The target is a ribosomal protein/NADH dehydrogenase domain-containing protein from Umbelopsis, possibly just one domain of it.

Target sequence: MSAWNSLSKSIKEVRVHFCQTSPASKGLKQFVAENYTGIKQANPNLPFLIREANGVQPRIFARFDKGVERKVNLENASVQDVKNALENLAKLN

Starting binder, an 87-residue minibinder: GKYRVYTKKDVVLTPKNPNDEVTVIDVEQISPDLLEVTFTVNGRQYTHDVNVSGELYKKIVDKDPGRVTIIDENGEEVTVTITVVKQ

Here is the predicted structure of the unmutated complex.
């Protein structure tokens, strides 16, 4: 059972930016590969939008009620750093 | 600097509810493959992004590319589709 079950209680949309080839995006890319299915299974109606784009800085955006949005920079983040960042975003609001 | 390939004139907003009032505020090309679109719905400003090129443009996981649904200040769902007019 994934710890992701509470994600959509506060977060209304997640967008993920990473570059396909940049070393700085490696951890975020790996996080998505390993956890996307579990996140969607736990939160089937939560948009989890992957924006793989050349040269973009690795980062996650979370959007909440009233359109409020928060961004976390994940340059050179490990998979665990990404997991921790997403969990922290879910605890805000 | 970085040249903008797309501008506000290249972006169309289509609200799901035709009574919702939508306006493009700004378009920033944050990579060759990705635009960041700032827009309003009913006077409130939001940001979303859409792919415009690259291999992922053709393989985007979004089932409805450019569609964004927002819970507004009144707790209501508003949905807008962002369409980029490609030359």
């Amino acid at each position: 059972m994934s710890a992701w079950n509470s994600l959509s209680k506060s977060i209304k949309e997640v967008r993920v930016h990473f570059c396909q080839t940049s070393p700085a995006s490696k951890g975020l890319k790996q996080f998505v590969a390993e956890n996307y299915t579990g996140i969607k299974q736990a939160n089937p109606n939560l948009p989890f939008l992957i924006r793989e784009a050349n040269g973009v800085q690795p980062r996650i955006f979370a959007r909440f009620d009233k359109g409020v949005e928060r961004k976390v920079n994940l340059e050179n983040a490990s998979v665990q750093d990404v997991k921790n960042a997403l969990e922290n975003l879910a605890k805000l609001n | 600097g970085k040249y903008r390939v797309y501008t506000k004139k290249d972006v169309v907003l289509t609200p799901k509810n035709p009574n919702d009032e939508v306006t493009v505020i700004d378009v920033e090309q944050i990579s060759p493959d990705l635009l960041e679109v700032t827009f309003t719905v009913n006077g409130r400003q939001y940001t979303h992004d859409v792919n415009v090129s690259g291999e992922l443009y053709k393989k985007i996981v979004d089932k409805d590319p450019g569609r964004v649904t927002i819970i507004d200040e009144n707790g209501e769902e508003v949905t807008v589709t962002i369409t980029v007019v490609k030359q």

The target's site spans strands rich in charged residues (K12, E13, R15, R51, R63, D65), neighbouring loops (A53, N54, K66, with G67 alongside) and a patch where helical V32 and Y36 join strand residue I50. All structures and all gains or losses in binding described here are computed, and none has been measured.

Substitutions are always in the binder. Each variant is made from, and compared with, the parent sequence, meaning the best design so far.

## Variant 1

What happens when two loop residues become tyrosine, in I60Y+E73Y?

Result: The variant is a better predicted binder and becomes the parent sequence. Binder I60 had no consistent contact, whereas Y60 lies against target V32, Y36 and I50. Binder E73 only grazed target K66, and Y73 packs against it. Broad rings plausibly suit both the hydrophobic patch and lysine's hydrocarbon stem, though their contributions cannot be separated.

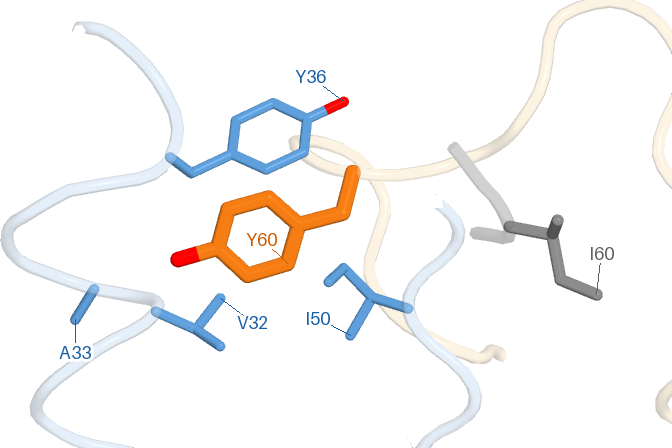
I60Y near target V32, Y36 and I50, with the old side chain gray, the new orange and the target's residues blue. Here and below, any dashes link polar atoms that lie close in one sampled model; the discussion ignores those that don't recur across predictions.

## Variant 2

How does Y60F+D72K fare, removing a loop hydroxyl and reversing a strand charge?

Result: It is a much poorer predicted binder. No reliable pose emerges. Binder Y60 had covered the hydrophobic patch, while D72 brushed target K66. Lysine might repel K66, so the missing hydroxyl cannot be singled out.

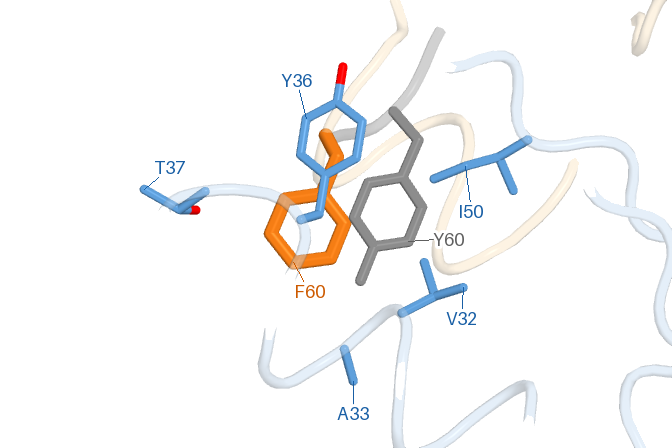
Y60F near target V32, Y36 and I50.

## Variant 3

What follows from adding two acids, with N51D+Y73E?

Result: This is a far poorer predicted binder. Binder N51 hydrogen-bonded to the backbone of target E52, but D51, lacking the amide donor, holds no contact. Binder E73 hardly reaches target K66. Elsewhere, binder S31 loses its bond to target N54, D62 swaps its salt bridge from target R51 to K40, and binder Y57 engages target R51.

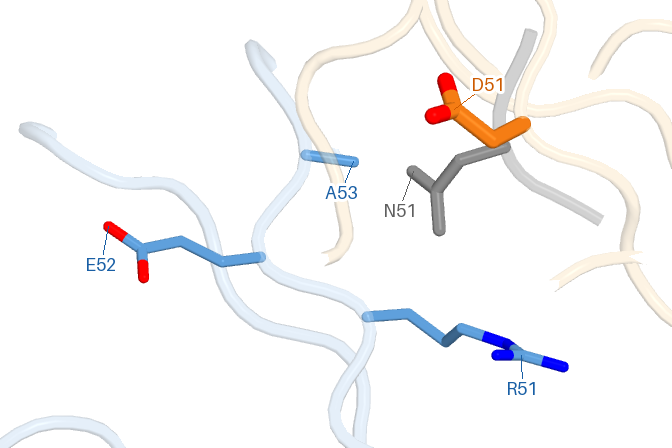
N51D near target R51, E52 and A53.

## Variant 4

What do a longer acid and a new amide do on the strands, in D49E+I70Q?

Result: They give a much poorer predicted binder, with no dependable placement. Binder D49 had formed salt bridges with target R15 and R51 and a hydrogen bond with H17, while I70 rested on target R63. The network may require aspartate's shorter reach, or the lost hydrophobic packing may matter.

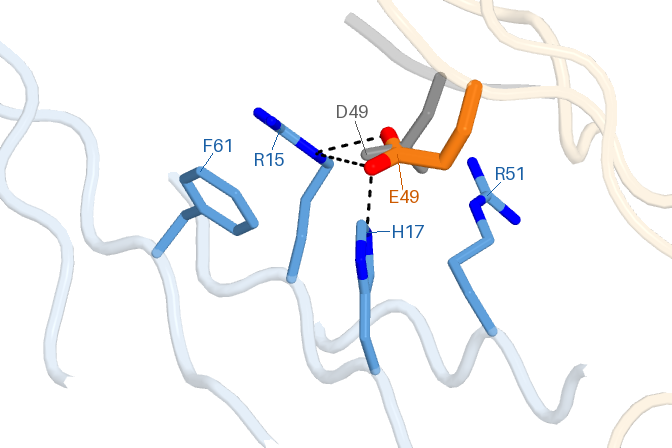
D49E near target R15, H17 and R51.

## Variant 5

How does Y57W+Y73T compare, enlarging one loop side chain and shrinking another?

Result: The variant is a poorer predicted binder. Binder Y57 skimmed target E52, and W57 finds no lasting partner. Binder T73 scarcely meets target K66, probably being too short to cover it as tyrosine did. Binder D49 adds packing against target H17.

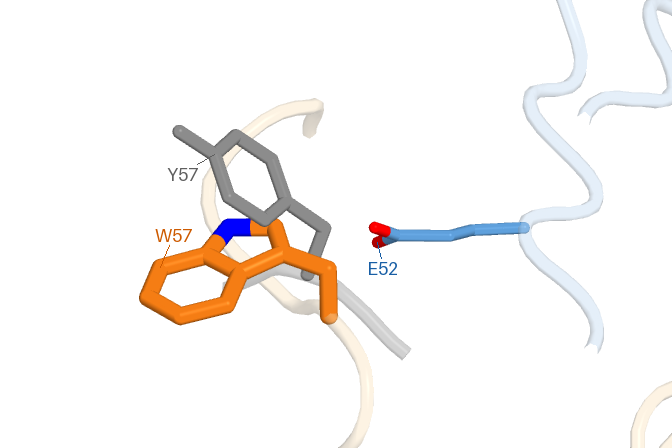
Y57W near target E52.

## Variant 6

What comes of I70Y+Y73K, putting a ring on a strand and a positive charge in a loop?

Result: A far poorer predicted binder emerges. Binder Y70 still packs against target R63, but K73 leaves target K66, perhaps through repulsion. Binder I71 loses its packing with target D65 and its backbone bond to K66, and binder Y46 leaves target G67. New contacts elsewhere do not appear to compensate.

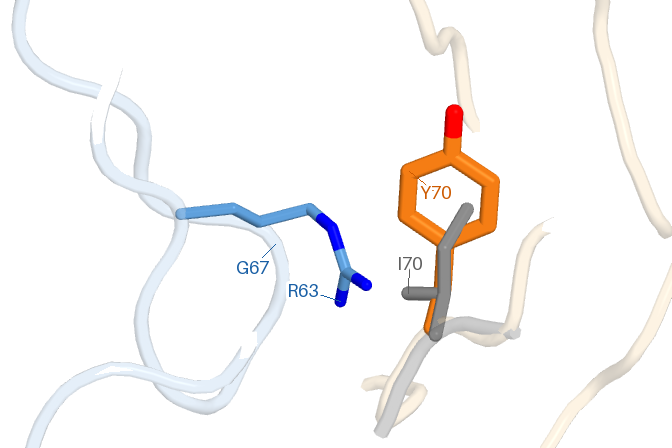
I70Y near target R63 and G67.

## Variant 7

What happens with Y60L+D72W, which removes a loop ring and adds one on a strand?

Result: This variant is a much poorer predicted binder. Its position on the target is uncertain. Leucine may cover target V32, Y36 and I50 less fully than binder Y60 did, or tryptophan may crowd the spot where binder D72 grazed target K66.

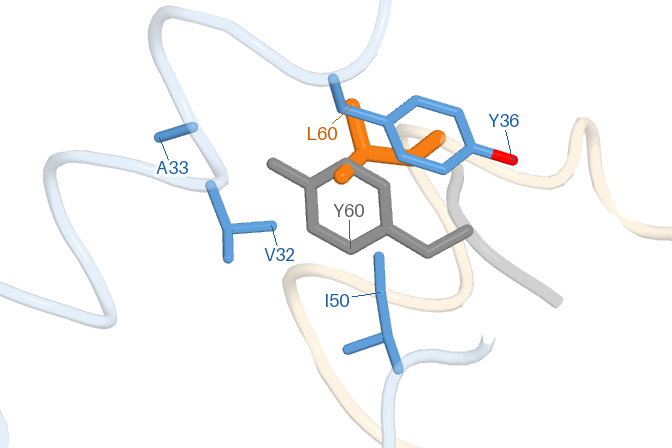
Y60L near target V32, Y36 and I50.

## Variant 8

How does the design respond to D49W+P65Q, on a strand and in a loop?

Result: It becomes a far poorer predicted binder. The pose changes: binder W49 lies against target F18, K29, V32, A33 and I50, away from the arginines that D49 paired with. Binder Q65 also lacks the backbone hydrogen bond that P65 made to target R51. New hydrophobic contacts seem a poor exchange for the polar network.

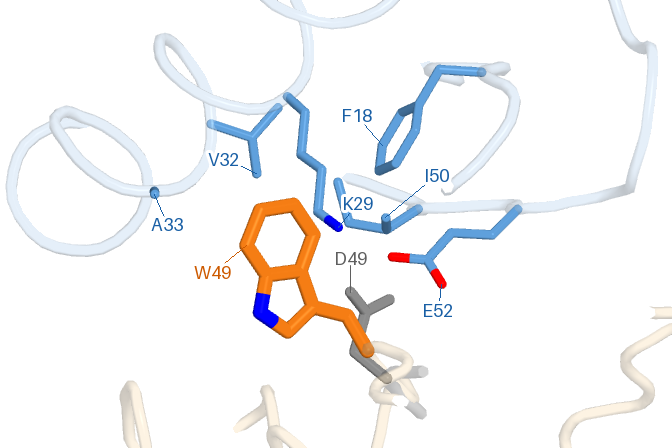
D49W near target F18, K29, V32, A33 and I50, with the old binder overlaid on the new pose.

## Variant 9

What do a charged loop residue and an aromatic strand residue bring, in Y60R+V68F?

Result: Together they make a poorer predicted binder. Binder R60 keeps contact with target I50 but gives up V32 and Y36, suggesting that a flexible, charged chain suits this patch less well. Binder F68 packs against target R63, which V68 only brushed. Among other shifts, binder D62 loses its salt bridge to target R51.

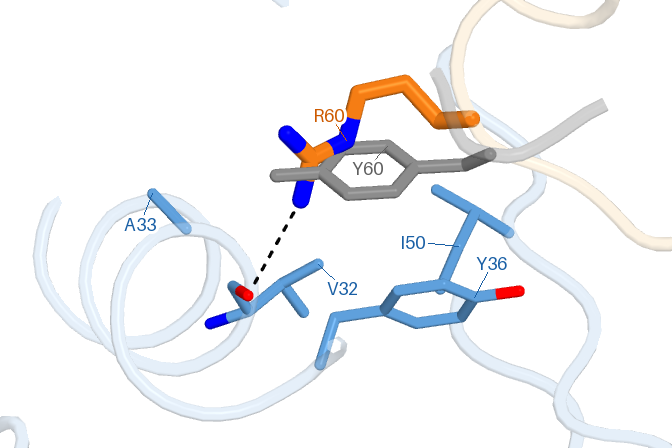
Y60R near target V32, Y36 and I50.

## Variant 10

What if a loop loses an acid and a strand gains one, through D33F+I70E?

Result: The design is a much poorer predicted binder. No trustworthy pose is found. Binder D33 had touched target A53 and hydrogen-bonded to the N54 backbone, a bond phenylalanine's side chain cannot make. Glutamate could in principle pair with target R63, where binder I70 packed, but nothing here shows that.

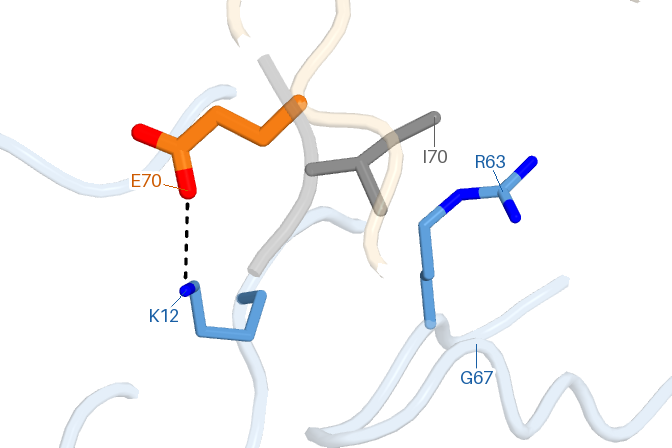
I70E near target K12, R63 and G67.

## Variant 11

How does I30W+L34T fare on two neighbouring strands?

Result: It is a far poorer predicted binder, without a settled pose. Binder L34 had nestled against target H17, R51 and A53, and the smaller, polar threonine may leave a gap. Tryptophan could also be too bulky where binder I30 skimmed target H17, V56 and R59.

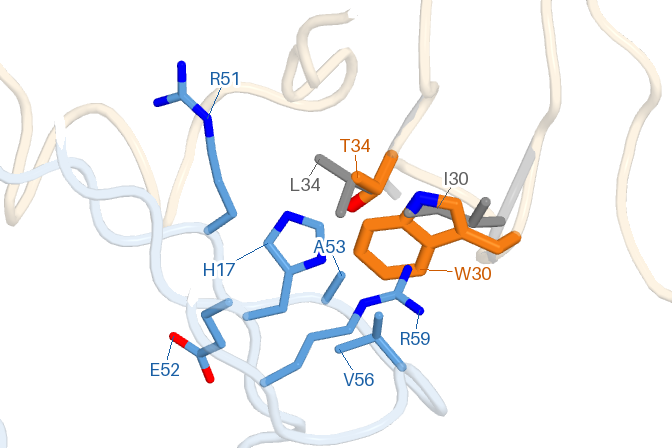
I30W+L34T overlaid on the earlier pose, near target H17, R51, A53, V56 and R59.

## Variant 12

What does H48R+N51F do along a single strand?

Result: The pair yields a much poorer predicted binder. The complex cannot be placed reliably. Binder H48 had packed against target R15, which arginine might repel. Phenylalanine also lacks the amide with which binder N51 could bond to the target's E52 backbone.

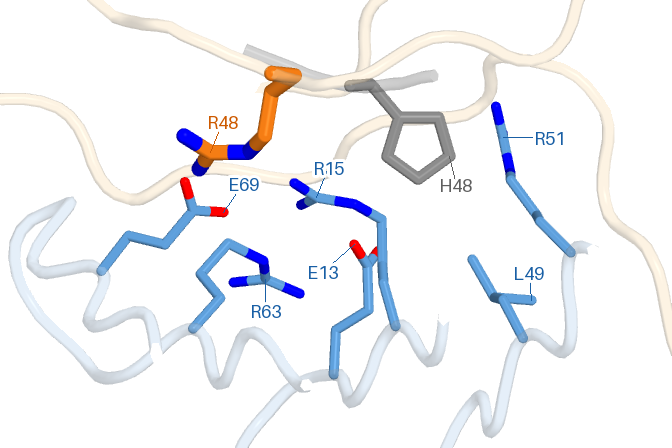
H48R near target E13, R15, R51 and R63.

## Variant 13

What comes of exchanging hydrophobic strand residues, with I30L+V50I?

Result: This is a better predicted binder and replaces the parent sequence. Binder L30 only grazes target H17 and R59, much as I30 did, and binder I50 just reaches target R51, where V50 had no regular contact. Binder D49 gains packing against target H17, but that also occurred in poorer variants. The contacts do not explain the gain.

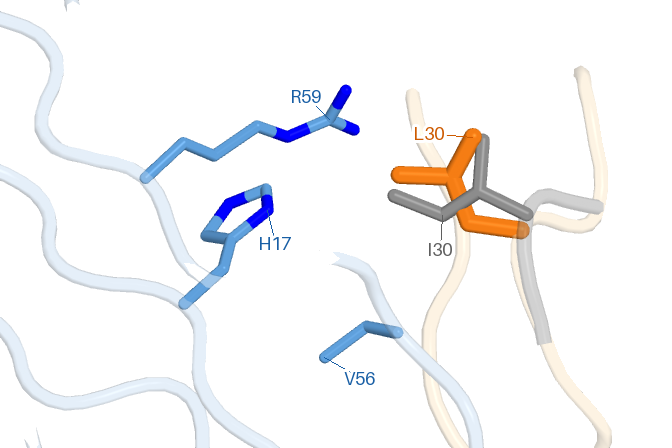
I30L near target H17, V56 and R59.

## Variant 14

How do a ring and an acid compare on the strands, in L30F+N51D?

Result: They produce a far poorer predicted binder. Binder F30 packs against target H17, V56 and R59, more than L30 did. However, binder D51 loses N51's contacts with target R51 and the E52 backbone. Binder S31 and D33 release target N54, though T47 gains backbone bonds. Both N51D variants lose the E52 bond, suggesting that the amide matters.

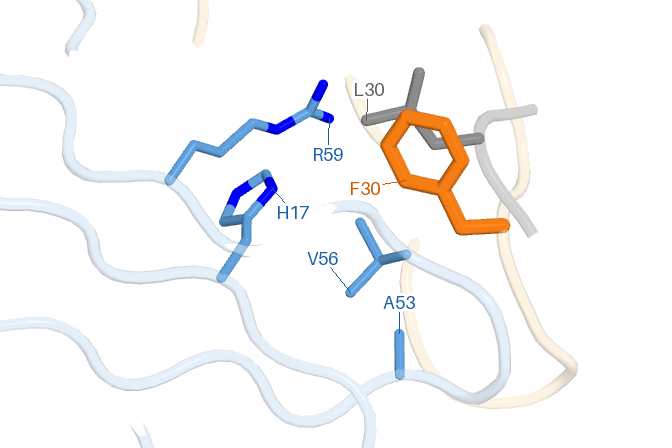
L30F near target H17, V56 and R59.

## Variant 15

What happens when two strand leucines are replaced, through L30M+L34H?

Result: The variant is a much poorer predicted binder and has no convincing pose. Methionine keeps binder position 30 hydrophobic, where contact was light. Polar histidine may fit badly where binder L34 met target H17, R51 and A53, though neither substitution is tested alone.

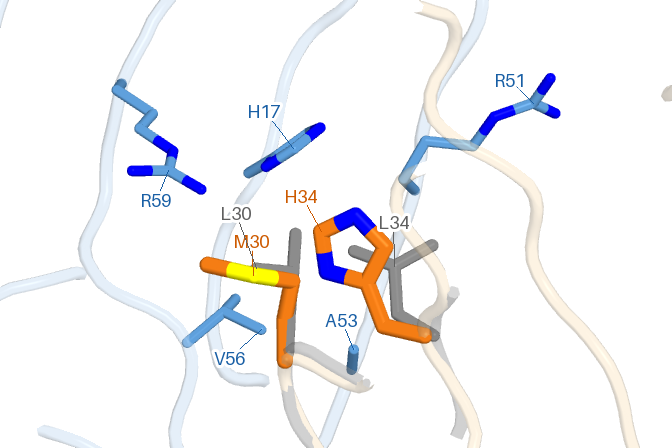
L30M+L34H overlaid on the earlier pose, near target H17, R51, A53 and R59.

## Variant 16

What follows from D33Y+Y46H, in a loop and on a strand?

Result: A far poorer predicted binder results, its placement unresolved. Tyrosine may be too large to reproduce the bond from binder D33 to the target's N54 backbone. Histidine also offers less surface where binder Y46 lay against target G67.

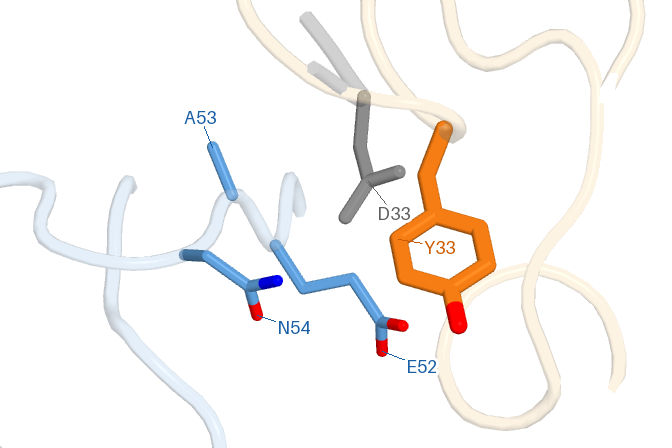
D33Y near target E52, A53 and N54.

## Variant 17

What do opposite charges on the strands do, in L30K+I50E?

Result: They make a much poorer predicted binder. No clear pose emerges. Binder L30 and I50 made only glancing contacts, so lost packing with the target explains little. Lysine might repel target R59, or the charges might disturb the binder's own fold.

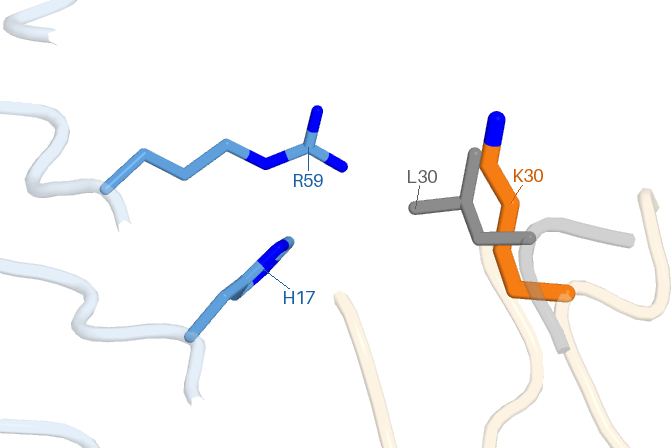
L30K near target H17 and R59.

## Variant 18

How does Y57D+Y60V fare, with smaller residues replacing two loop tyrosines?

Result: It is a poorer predicted binder. Binder D57, like Y57, only brushes target E52. Binder V60 keeps packing against target Y36 and I50 and adds a backbone hydrogen bond to Y36, but loses Y60's contacts with target V32 and E52. Reduced coverage is a plausible cause. Binder H48 also shifts a hydrogen bond from target R63 to R51.

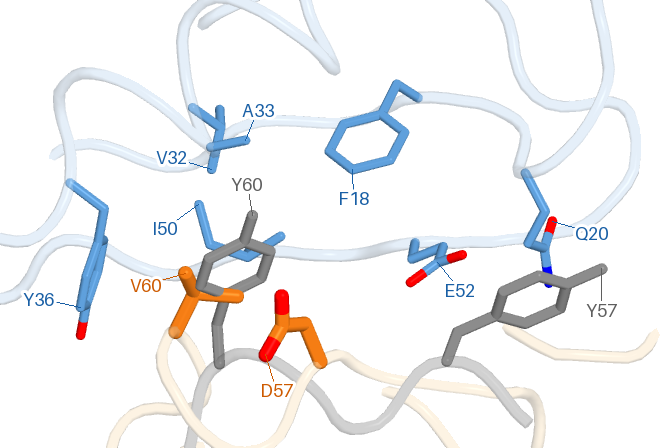
Y57D+Y60V near target V32, Y36, I50 and E52.

## Variant 19

What happens when adjacent polar and hydrophobic positions trade character, in D33L+L34Q?

Result: This is a far poorer predicted binder, lacking a reliable pose. Leucine's side chain cannot replace the bond from binder D33 to target N54. Glutamine puts a polar group where binder L34 packed against target H17, R51 and A53. Either could contribute.

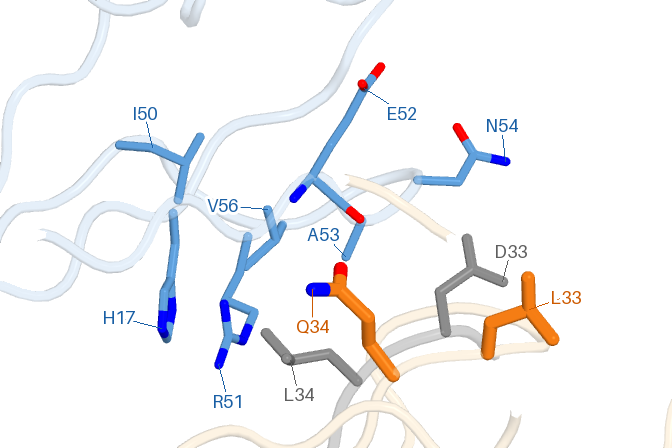
D33L+L34Q near target H17, R51, A53 and N54.

## What this target wants

The best design is variant 13, carrying I30L+V50I+I60Y+E73Y. It is a far better predicted binder than the starting design, and its interface is modelled with confidence.

Final sequence: GKYRVYTKKDVVLTPKNPNDEVTVIDVEQLSPDLLEVTFTVNGRQYTHDINVSGELYKKYVDKDPGRVTIIDYNGEEVTVTITVVKQ

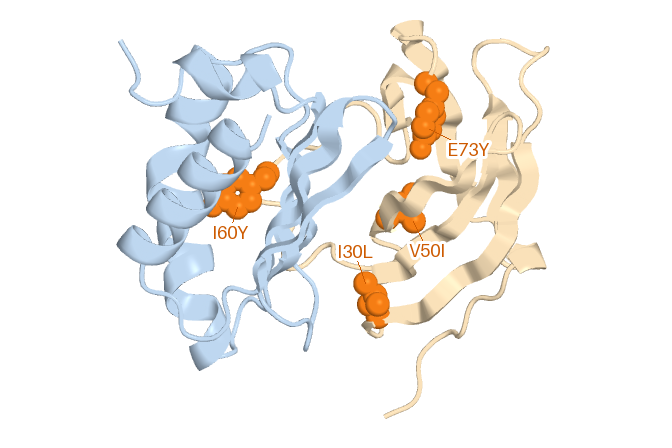
The whole final complex, with the target pale blue, the binder pale orange and side chains that differ from the start as orange spheres.

Because substitutions came in pairs, the preferences at single positions are inferences. At the centre, the predictions favor a short acid, binder D49, meeting target R15, H17 and R51, with binder D62 also pairing with that R51. They favor keeping binder H48 beside target E13, R15 and R63, and small hydrogen-bonding side chains facing the target's backbone: binder S31 and D33 at N54, and binder N51 at E52.

Around this polar core, the predictions favor tyrosine at binder position 60 over target V32, Y36 and I50, at 73 against target K66, and at 46 against target G67. Aliphatic side chains suit binder 34, against target H17, R51 and A53, and binder 70, against target R63. Binder I71 adds packing with target K12 and D65 and backbone pairing with K66 and G67. Leucine at binder 30 and isoleucine at 50 are favored together, despite little direct contact.

The predictions argue against enlarging binder D33 or D49, losing the amide of binder N51, making binder 34 polar, replacing Y60 or Y73, and putting positive charges beside the target's arginines and lysines. Extra packing in one place does not appear to make up for losing the hydrogen bonds and salt bridges that position the binder.